Biochemist: The target is a DUF4286 family protein from Spirosoma.

Target sequence: MILYNTTYTFDSASQHEWLYWIRSEHIPAVMNTGLPLNHRLLRLVSDVGQQGVVVSFQLDFANMADYQLFSDTYTDVLHDRMQFRFAGKLASFSTVLEEI

Starting minibinder sequence: MKVRIIVKKERAKVLIRASESELKEAERIGAALYMEFPGGALEIGPGRIKFSFDARLEKEVKRFLKENGVKEIEIIRQ

A model of the two together, with the target as the first chain:
Amino acid sequence: MILYNTTYTFDSASQHEWLYWIRSEHIPAVMNTGLPLNHRLLRLVSDVGQQGVVVSFQLDFANMADYQLFSDTYTDVLHDRMQFRFAGKLASFSTVLEEI
Amino acid sequence: MKVRIIVKKERAKVLIRASESELKEAERIGAALYMEFPGGALEIGPGRIKFSFDARLEKEVKRFLKENGVKEIEIIRQ
């Protein structure tokens, strides 16, 4: 199983708007691709010296091929929509993990 | 290592394709971009680094990449 993790960092002032948007727009768009098996949305509860809010958005894929198809086909479009909506207010860092 | 900057109207993206022997260097450059240019989006994937940023920063990012050892950069405008 492959885990695609994206960590988002944004001002706490943006939290309500971002959470509404990700739940109403982004998550449906991601899941409608039919490629992720499931998703999780997690907030960092500890302060490790960051300013603002840190959220982990996680997608599970059955295998690397499904992740690569998702990444090649959809991630640029989905990322551009989020960046257009929240330009300058949001940083993200994405990694790919394999279950061992 | 192949480095491209893909420039759109409002956004631009650094795409780094790296062989297995080049992966550590590609990841270092990606991390350096992320730290230098706030508000960007970094993805570290298999053999590939992507860094999305505001297109107004194109010249600054190109200069930064050259300062960090990238010799050839292909610019693709869309």

Structural biologist: All the structures and binding changes here come from a model's predictions of each variant's interface, not from measurements.

Biochemist: What happens when binder Ser52, on strand 4, goes to Arg?

Structural biologist: Computed binding goes up, making this the running best. Serine has no steady target contact, whereas arginine reaches a target helix, hydrogen bonding to Thr75, forming a salt bridge with Asp76 and resting against His79. That reach seems to outweigh the hydrogen bonds lost by binder Glu43 and Lys50.

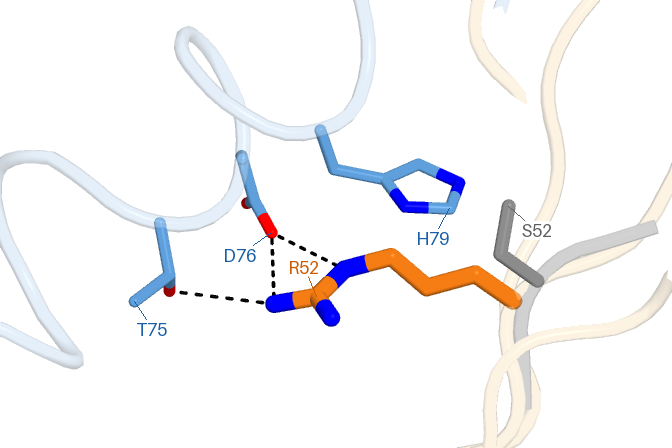
Ser52 to Arg, with the old side chain gray, the new one orange, and target Thr75, Asp76 and His79 blue. These views use one predicted model apiece and draw its polar contacts as dashes; some don't hold up in repeat predictions, and the text doesn't count them.

Biochemist: And taking that Arg52 to Thr?

Structural biologist: That is a predicted loss, so arginine stays. Threonine still meets target His79 but gives up Thr75 and Asp76, probably because it is too short to cover much of the helix.

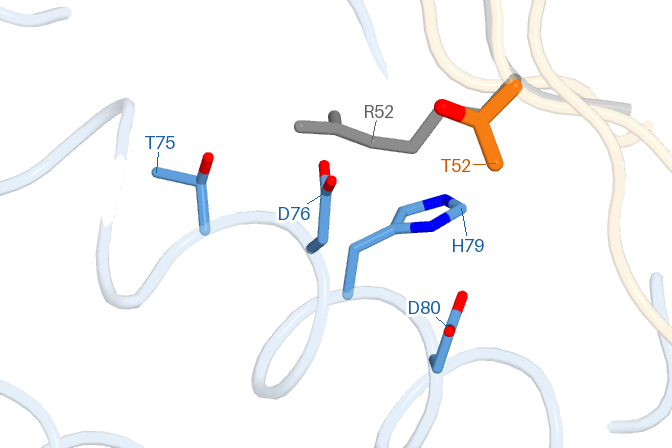
Arg52 to Thr beside target Thr75, Asp76, His79 and Asp80.

Biochemist: How about Gly39 to Trp with Glu43 to Tyr?

Structural biologist: Computed binding is about level, and neither is kept. In a binder loop where glycine only grazes the target, tryptophan lies against target Gly88, Lys89 and Leu90. On strand 3, tyrosine keeps glutamate's contacts with target Tyr4, Tyr67 and Ser94 and adds Val96, but drops the hydrogen bond to Ser71. Other contacts also lapse, so gains and losses may cancel.

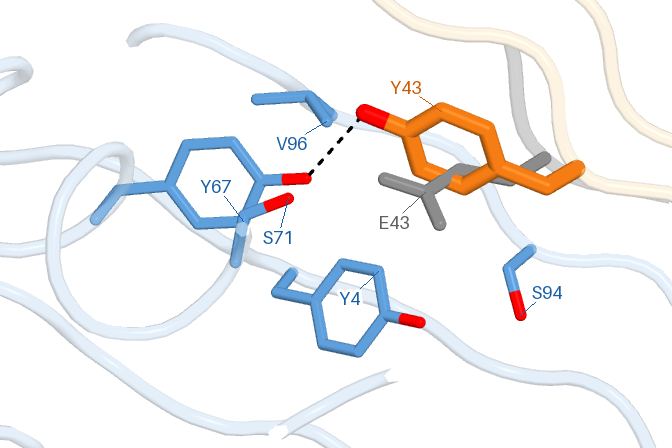
Glu43 to Tyr among target Tyr4, Tyr67, Ser71, Ser94 and Val96.

Biochemist: What does Ala41 to Ser do on strand 3?

Structural biologist: Predicted binding hardly moves, so alanine remains. It just brushes target His79 and Ser92, while serine hydrogen bonds to Ser92. That bond may only repay the cost of taking the hydroxyl out of water.

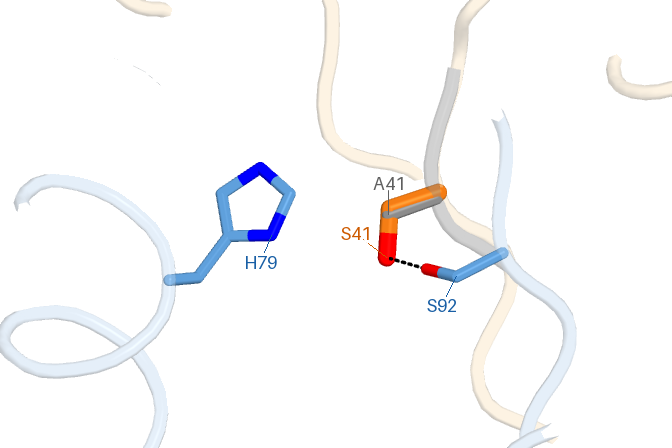
Ala41 to Ser near target His79 and Ser92.

Biochemist: On the same strand, what about Leu42 to Ile and Ile44 to Thr?

Structural biologist: Computed binding goes down sharply, and both are discarded. These positions pair backbone to backbone with target Ser92 and Ser94, and their side chains meet Phe93. The pairing survives, as does position 42's contact with Phe93, but threonine trades that ring for another hydrogen bond to Ser94's backbone. Poorer hydrophobic packing is a plausible cause, though either mutation could be responsible.

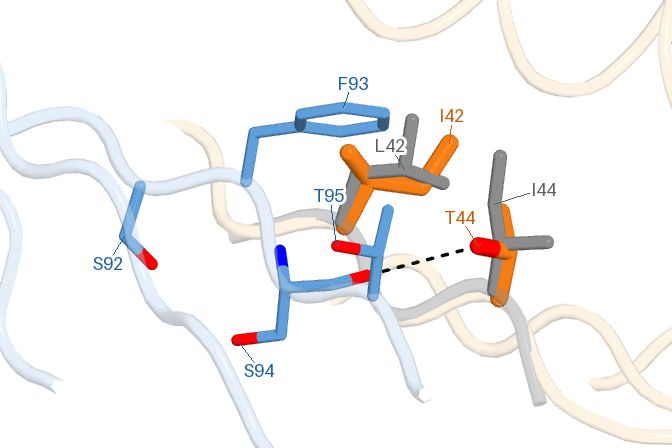
Leu42 to Ile and Ile44 to Thr along target Ser92, Phe93, Ser94 and Thr95.

Biochemist: Suppose Lys13 goes to Leu, Leu42 to Ser and Arg48 to Lys.

Structural biologist: The predicted loss is large, and the running best stands. Leucine on binder strand 2 cannot keep lysine's salt bridge to target Asp76. On strand 4, Lys48 preserves arginine's links to target Ser71 and Asp72. Binder Ser42 still touches target Phe93, but with far less nonpolar surface. Both that and the missing bridge may matter.

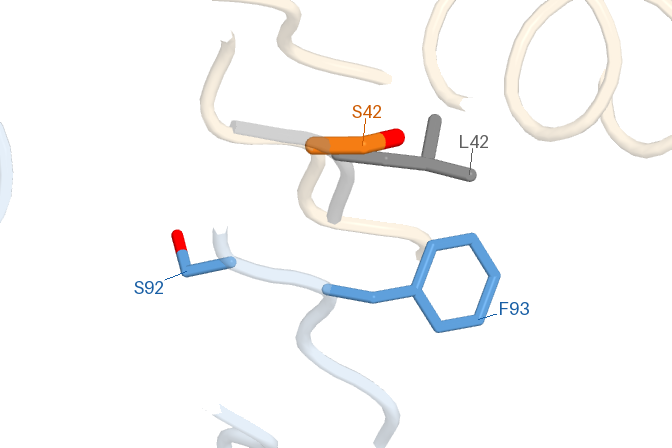
Leu42 to Ser beside target Ser92 and Phe93.

Biochemist: What comes of Tyr34 to Phe, Gly45 to Ala and Leu57 to Asn?

Structural biologist: Together they are predicted to boost binding, and all three join Arg52 in the running best. On the binder's first helix, Phe34 keeps tyrosine's contacts with target Ala91 and Ser92 but loses Phe93. Ala45 adds a methyl group to strand 3 and settles against target Tyr67, which glycine scarcely reaches. Binder loop residue 57 has no steady contact either way. The added packing may help, but no mutation can be credited separately.

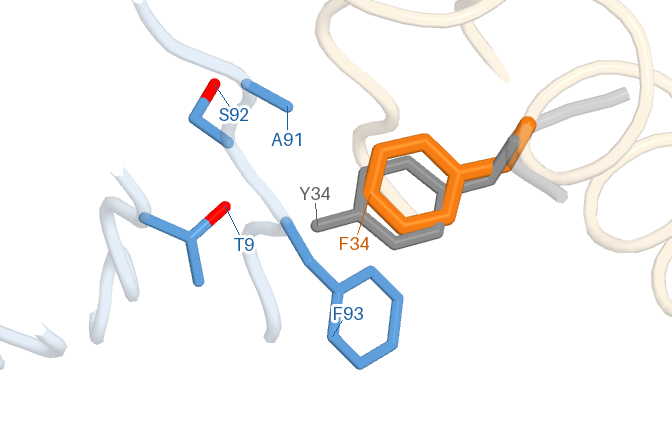
Tyr34 to Phe near target Thr9, Ala91, Ser92 and Phe93.

Biochemist: And Leu42 to Gln, Glu43 to Gln and Lys50 to Ile?

Structural biologist: They are predicted to diminish binding greatly, so none carries forward. Binder Gln42 puts a polar amide by target Phe93. Gln43 keeps the hydrogen bonds to target Tyr67 and Ser71 but leaves Tyr4, and Ile50 on strand 4 forfeits a salt bridge to target Asp76. Any of these could contribute.

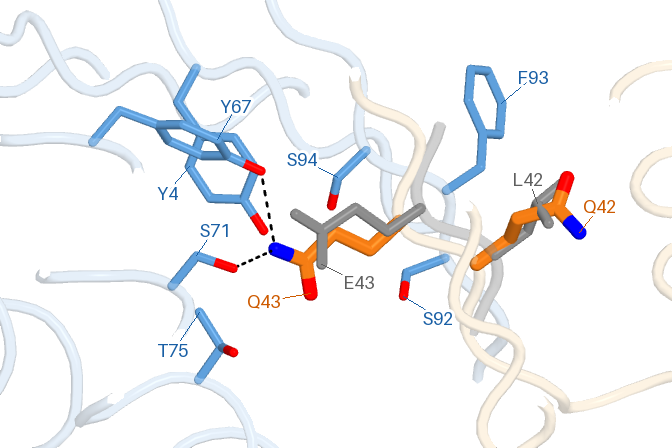
Leu42 to Gln and Glu43 to Gln with target Tyr4, Tyr67, Ser71 and Phe93.

Biochemist: How does the design with Ala41 to Tyr and Arg52 to Tyr fare?

Structural biologist: It shows a large predicted loss and is set aside. Binder Tyr41 gains hydrogen bonds to target Tyr4 and Ser94 and presses on His79 and Ser92. Binder Tyr52 keeps target His79, loses Thr75 and swaps the Asp76 salt bridge for a hydrogen bond. The contacts don't readily explain such a drop, though a ring may crowd the space alanine occupies.

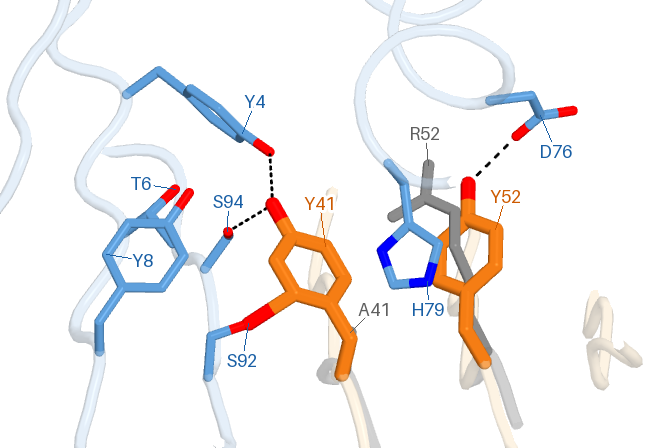
Ala41 to Tyr and Arg52 to Tyr with target Tyr4, Asp76, His79, Ser92 and Ser94.

Biochemist: What about Lys2 to Glu, Ile6 to Val and Leu42 to Glu?

Structural biologist: Computed binding goes down a long way, leaving the running best unchanged. Positions 2 and 6, on binder strand 1, have no steady target contact before or after. Glu42 retains the backbone pairing but sets a charge against target Phe93, which is probably costly. Effects of the other two on the binder's fold cannot be excluded.

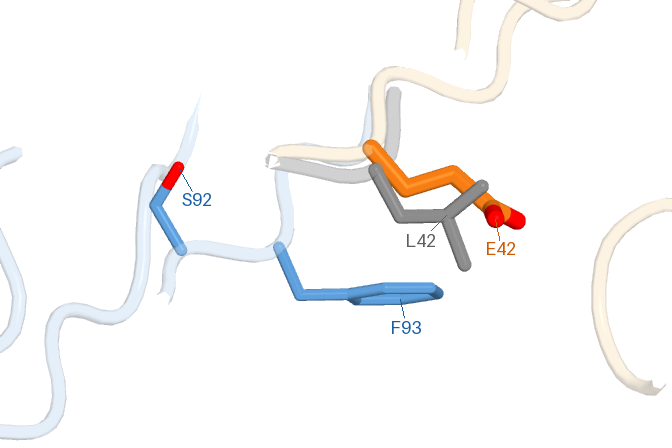
Leu42 to Glu beside target Ser92 and Phe93.

Biochemist: What if Glu43 goes to Lys and Ile44 to Val?

Structural biologist: That brings a steep predicted loss, so both are dropped. Lysine still hydrogen bonds to target Tyr67 and Ser71 but loses Tyr4, while valine meets Phe93 with one carbon fewer. Binder Arg48 and Arg52 also lose hydrogen bonds to the target, perhaps because the reversed charge unsettles them.

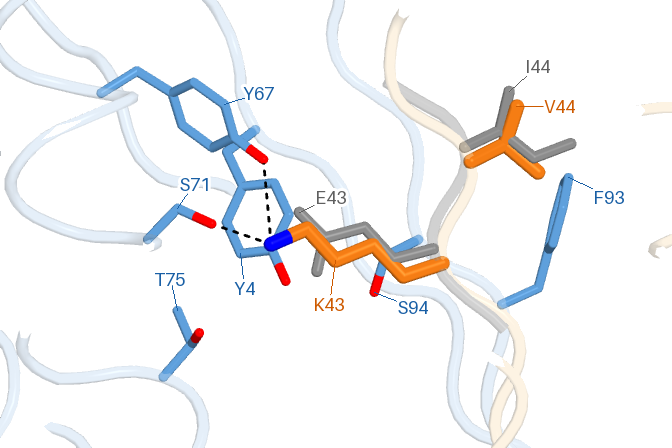
Glu43 to Lys and Ile44 to Val with target Tyr4, Tyr67, Ser71 and Phe93.

Biochemist: And Lys13 to Arg, Ile44 to Lys and Pro46 to Ala?

Structural biologist: This set is predicted to diminish binding severely and is not adopted. Arginine maintains the salt bridge to target Asp76. Lysine brings a charged side chain to target Phe93, and alanine in the binder loop nearly loses proline's contact with target Met64. A poorer match to those nonpolar residues may explain it.

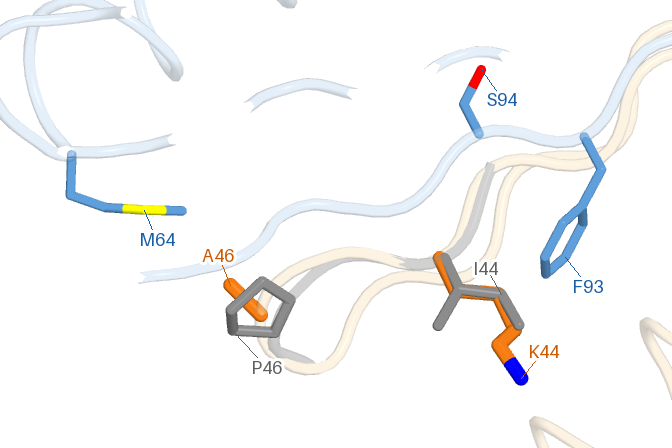
Ile44 to Lys and Pro46 to Ala near target Met64, Phe93 and Ser94.

Biochemist: What follows from Lys13 to Glu, Leu42 to Asn and Glu43 to Asp?

Structural biologist: Computed binding goes down heavily, and the running best holds. The model cannot place this binder reliably, so its contacts are unknown. In the old arrangement, glutamate might repel target Asp76, asparagine would suit Phe93 poorly, and the shorter aspartate might miss Tyr67 and Ser71.

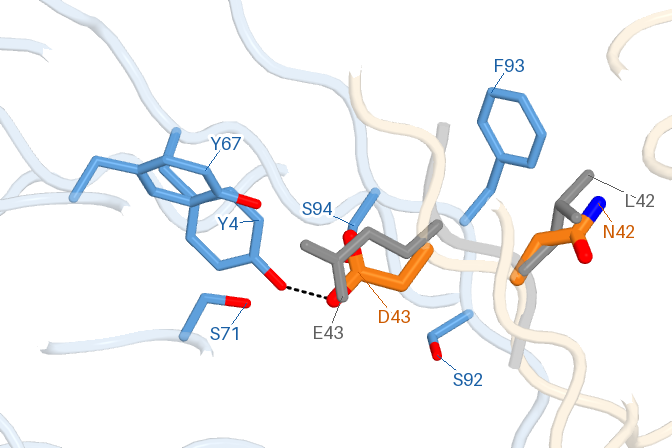
Leu42 to Asn and Glu43 to Asp with target Tyr4, Tyr67, Ser71 and Phe93.

Biochemist: How about Ala41 to Val with Arg48 to Lys?

Structural biologist: It is another large predicted loss, and neither is retained. The bound arrangement is too uncertain to explain it. Branched valine might fit badly near target His79 and Ser92, or lysine might not reproduce all of arginine's bonds to target Tyr67, Ser71 and Asp72.

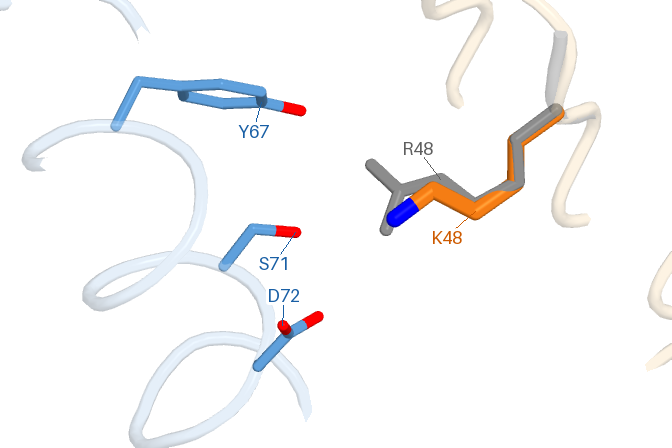
Arg48 to Lys with target Tyr67, Ser71 and Asp72.

Biochemist: What about Gly39 to Tyr with Arg52 to Trp?

Structural biologist: That gives a predicted gain and becomes the running best. Tyrosine lies along target Gly88, Lys89 and Leu90, a stretch glycine hardly engages. Tryptophan gives up arginine's links to target Thr75 and Asp76 but rests on His79, suggesting a broad ring can stand in for those polar bonds. Binder Glu43 gains a hydrogen bond to target Tyr4 and loses one to Ser71, and binder Pro46 reaches target Val96. Neither mutation appears alone, so the credit belongs to the pair.

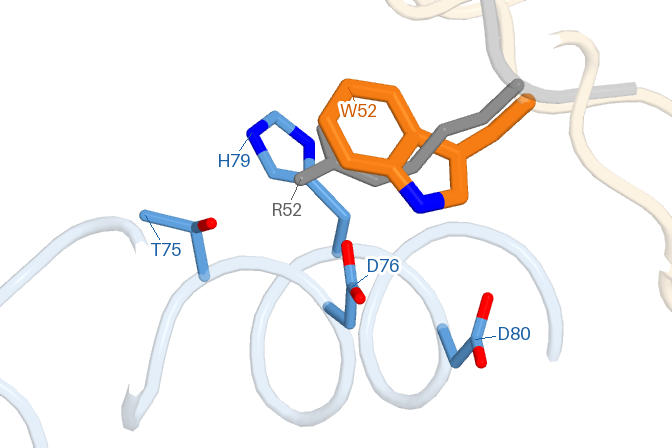
Arg52 to Trp beside target Thr75, Asp76, His79 and Asp80.

Biochemist: And Leu42 to Ile with Glu43 to Asn?

Structural biologist: Computed binding goes down sharply, so neither stays. Isoleucine keeps leucine's contacts, although it branches closer to the backbone. Asparagine hydrogen bonds to target Tyr67 but loses Tyr4, and binder Arg48 loses its bonds to target Tyr67 and Ser71. The disturbed network, isoleucine's shape or both could be responsible.

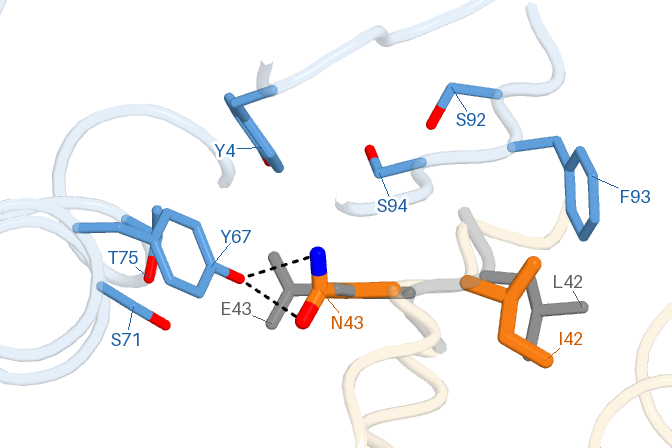
Leu42 to Ile and Glu43 to Asn with target Tyr4, Tyr67, Ser71 and Phe93.

Biochemist: Which design is best overall?

Structural biologist: The one carrying Tyr34 to Phe, Gly39 to Tyr, Gly45 to Ala, Ser52 to Trp and Leu57 to Asn. It shows a large predicted gain over the start, with a confidently modelled interface.

Final sequence: MKVRIIVKKERAKVLIRASESELKEAERIGAALFMEFPYGALEIAPGRIKFWFDARNEKEVKRFLKENGVKEIEIIRQ

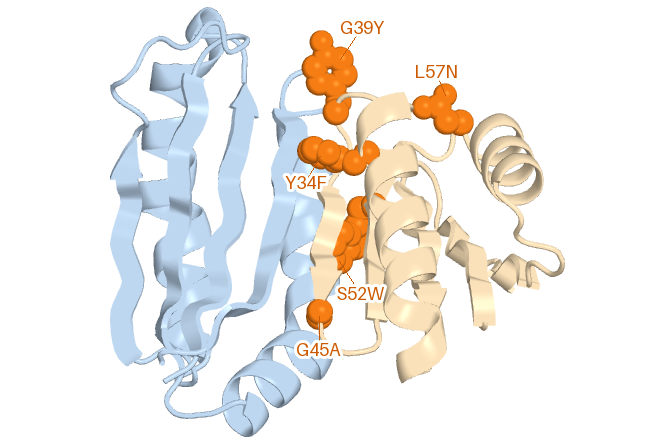
The final complex, with the target pale blue, the binder pale orange and side chains that differ from the start as orange spheres.

Biochemist: So what does this target want from a binder?

Structural biologist: The predictions favor a strand pairing with target Ser92 and Ser94 through the backbones of binder Gly40, Leu42 and Ile44, with the latter two side chains against target Phe93. Every design replacing either shows a large predicted loss, even with similar residues, though always alongside other mutations. Binder position 43 appears to prefer glutamate or tyrosine, both of which reach target Tyr4.

Around that strand, they favor positive binder residues at 13, 48 and 50 facing target Asp72 and Asp76, and a large side chain at 52 reaching target His79: arginine, or tryptophan together with binder Tyr39. Binder Phe34, Ala45 and Asn57 are favored as a group. They argue against polar or charged residues at binder positions 42 and 44, removing the lysine salt bridges, and anything bulkier than alanine or serine at 41, though each warning rests on combined mutations.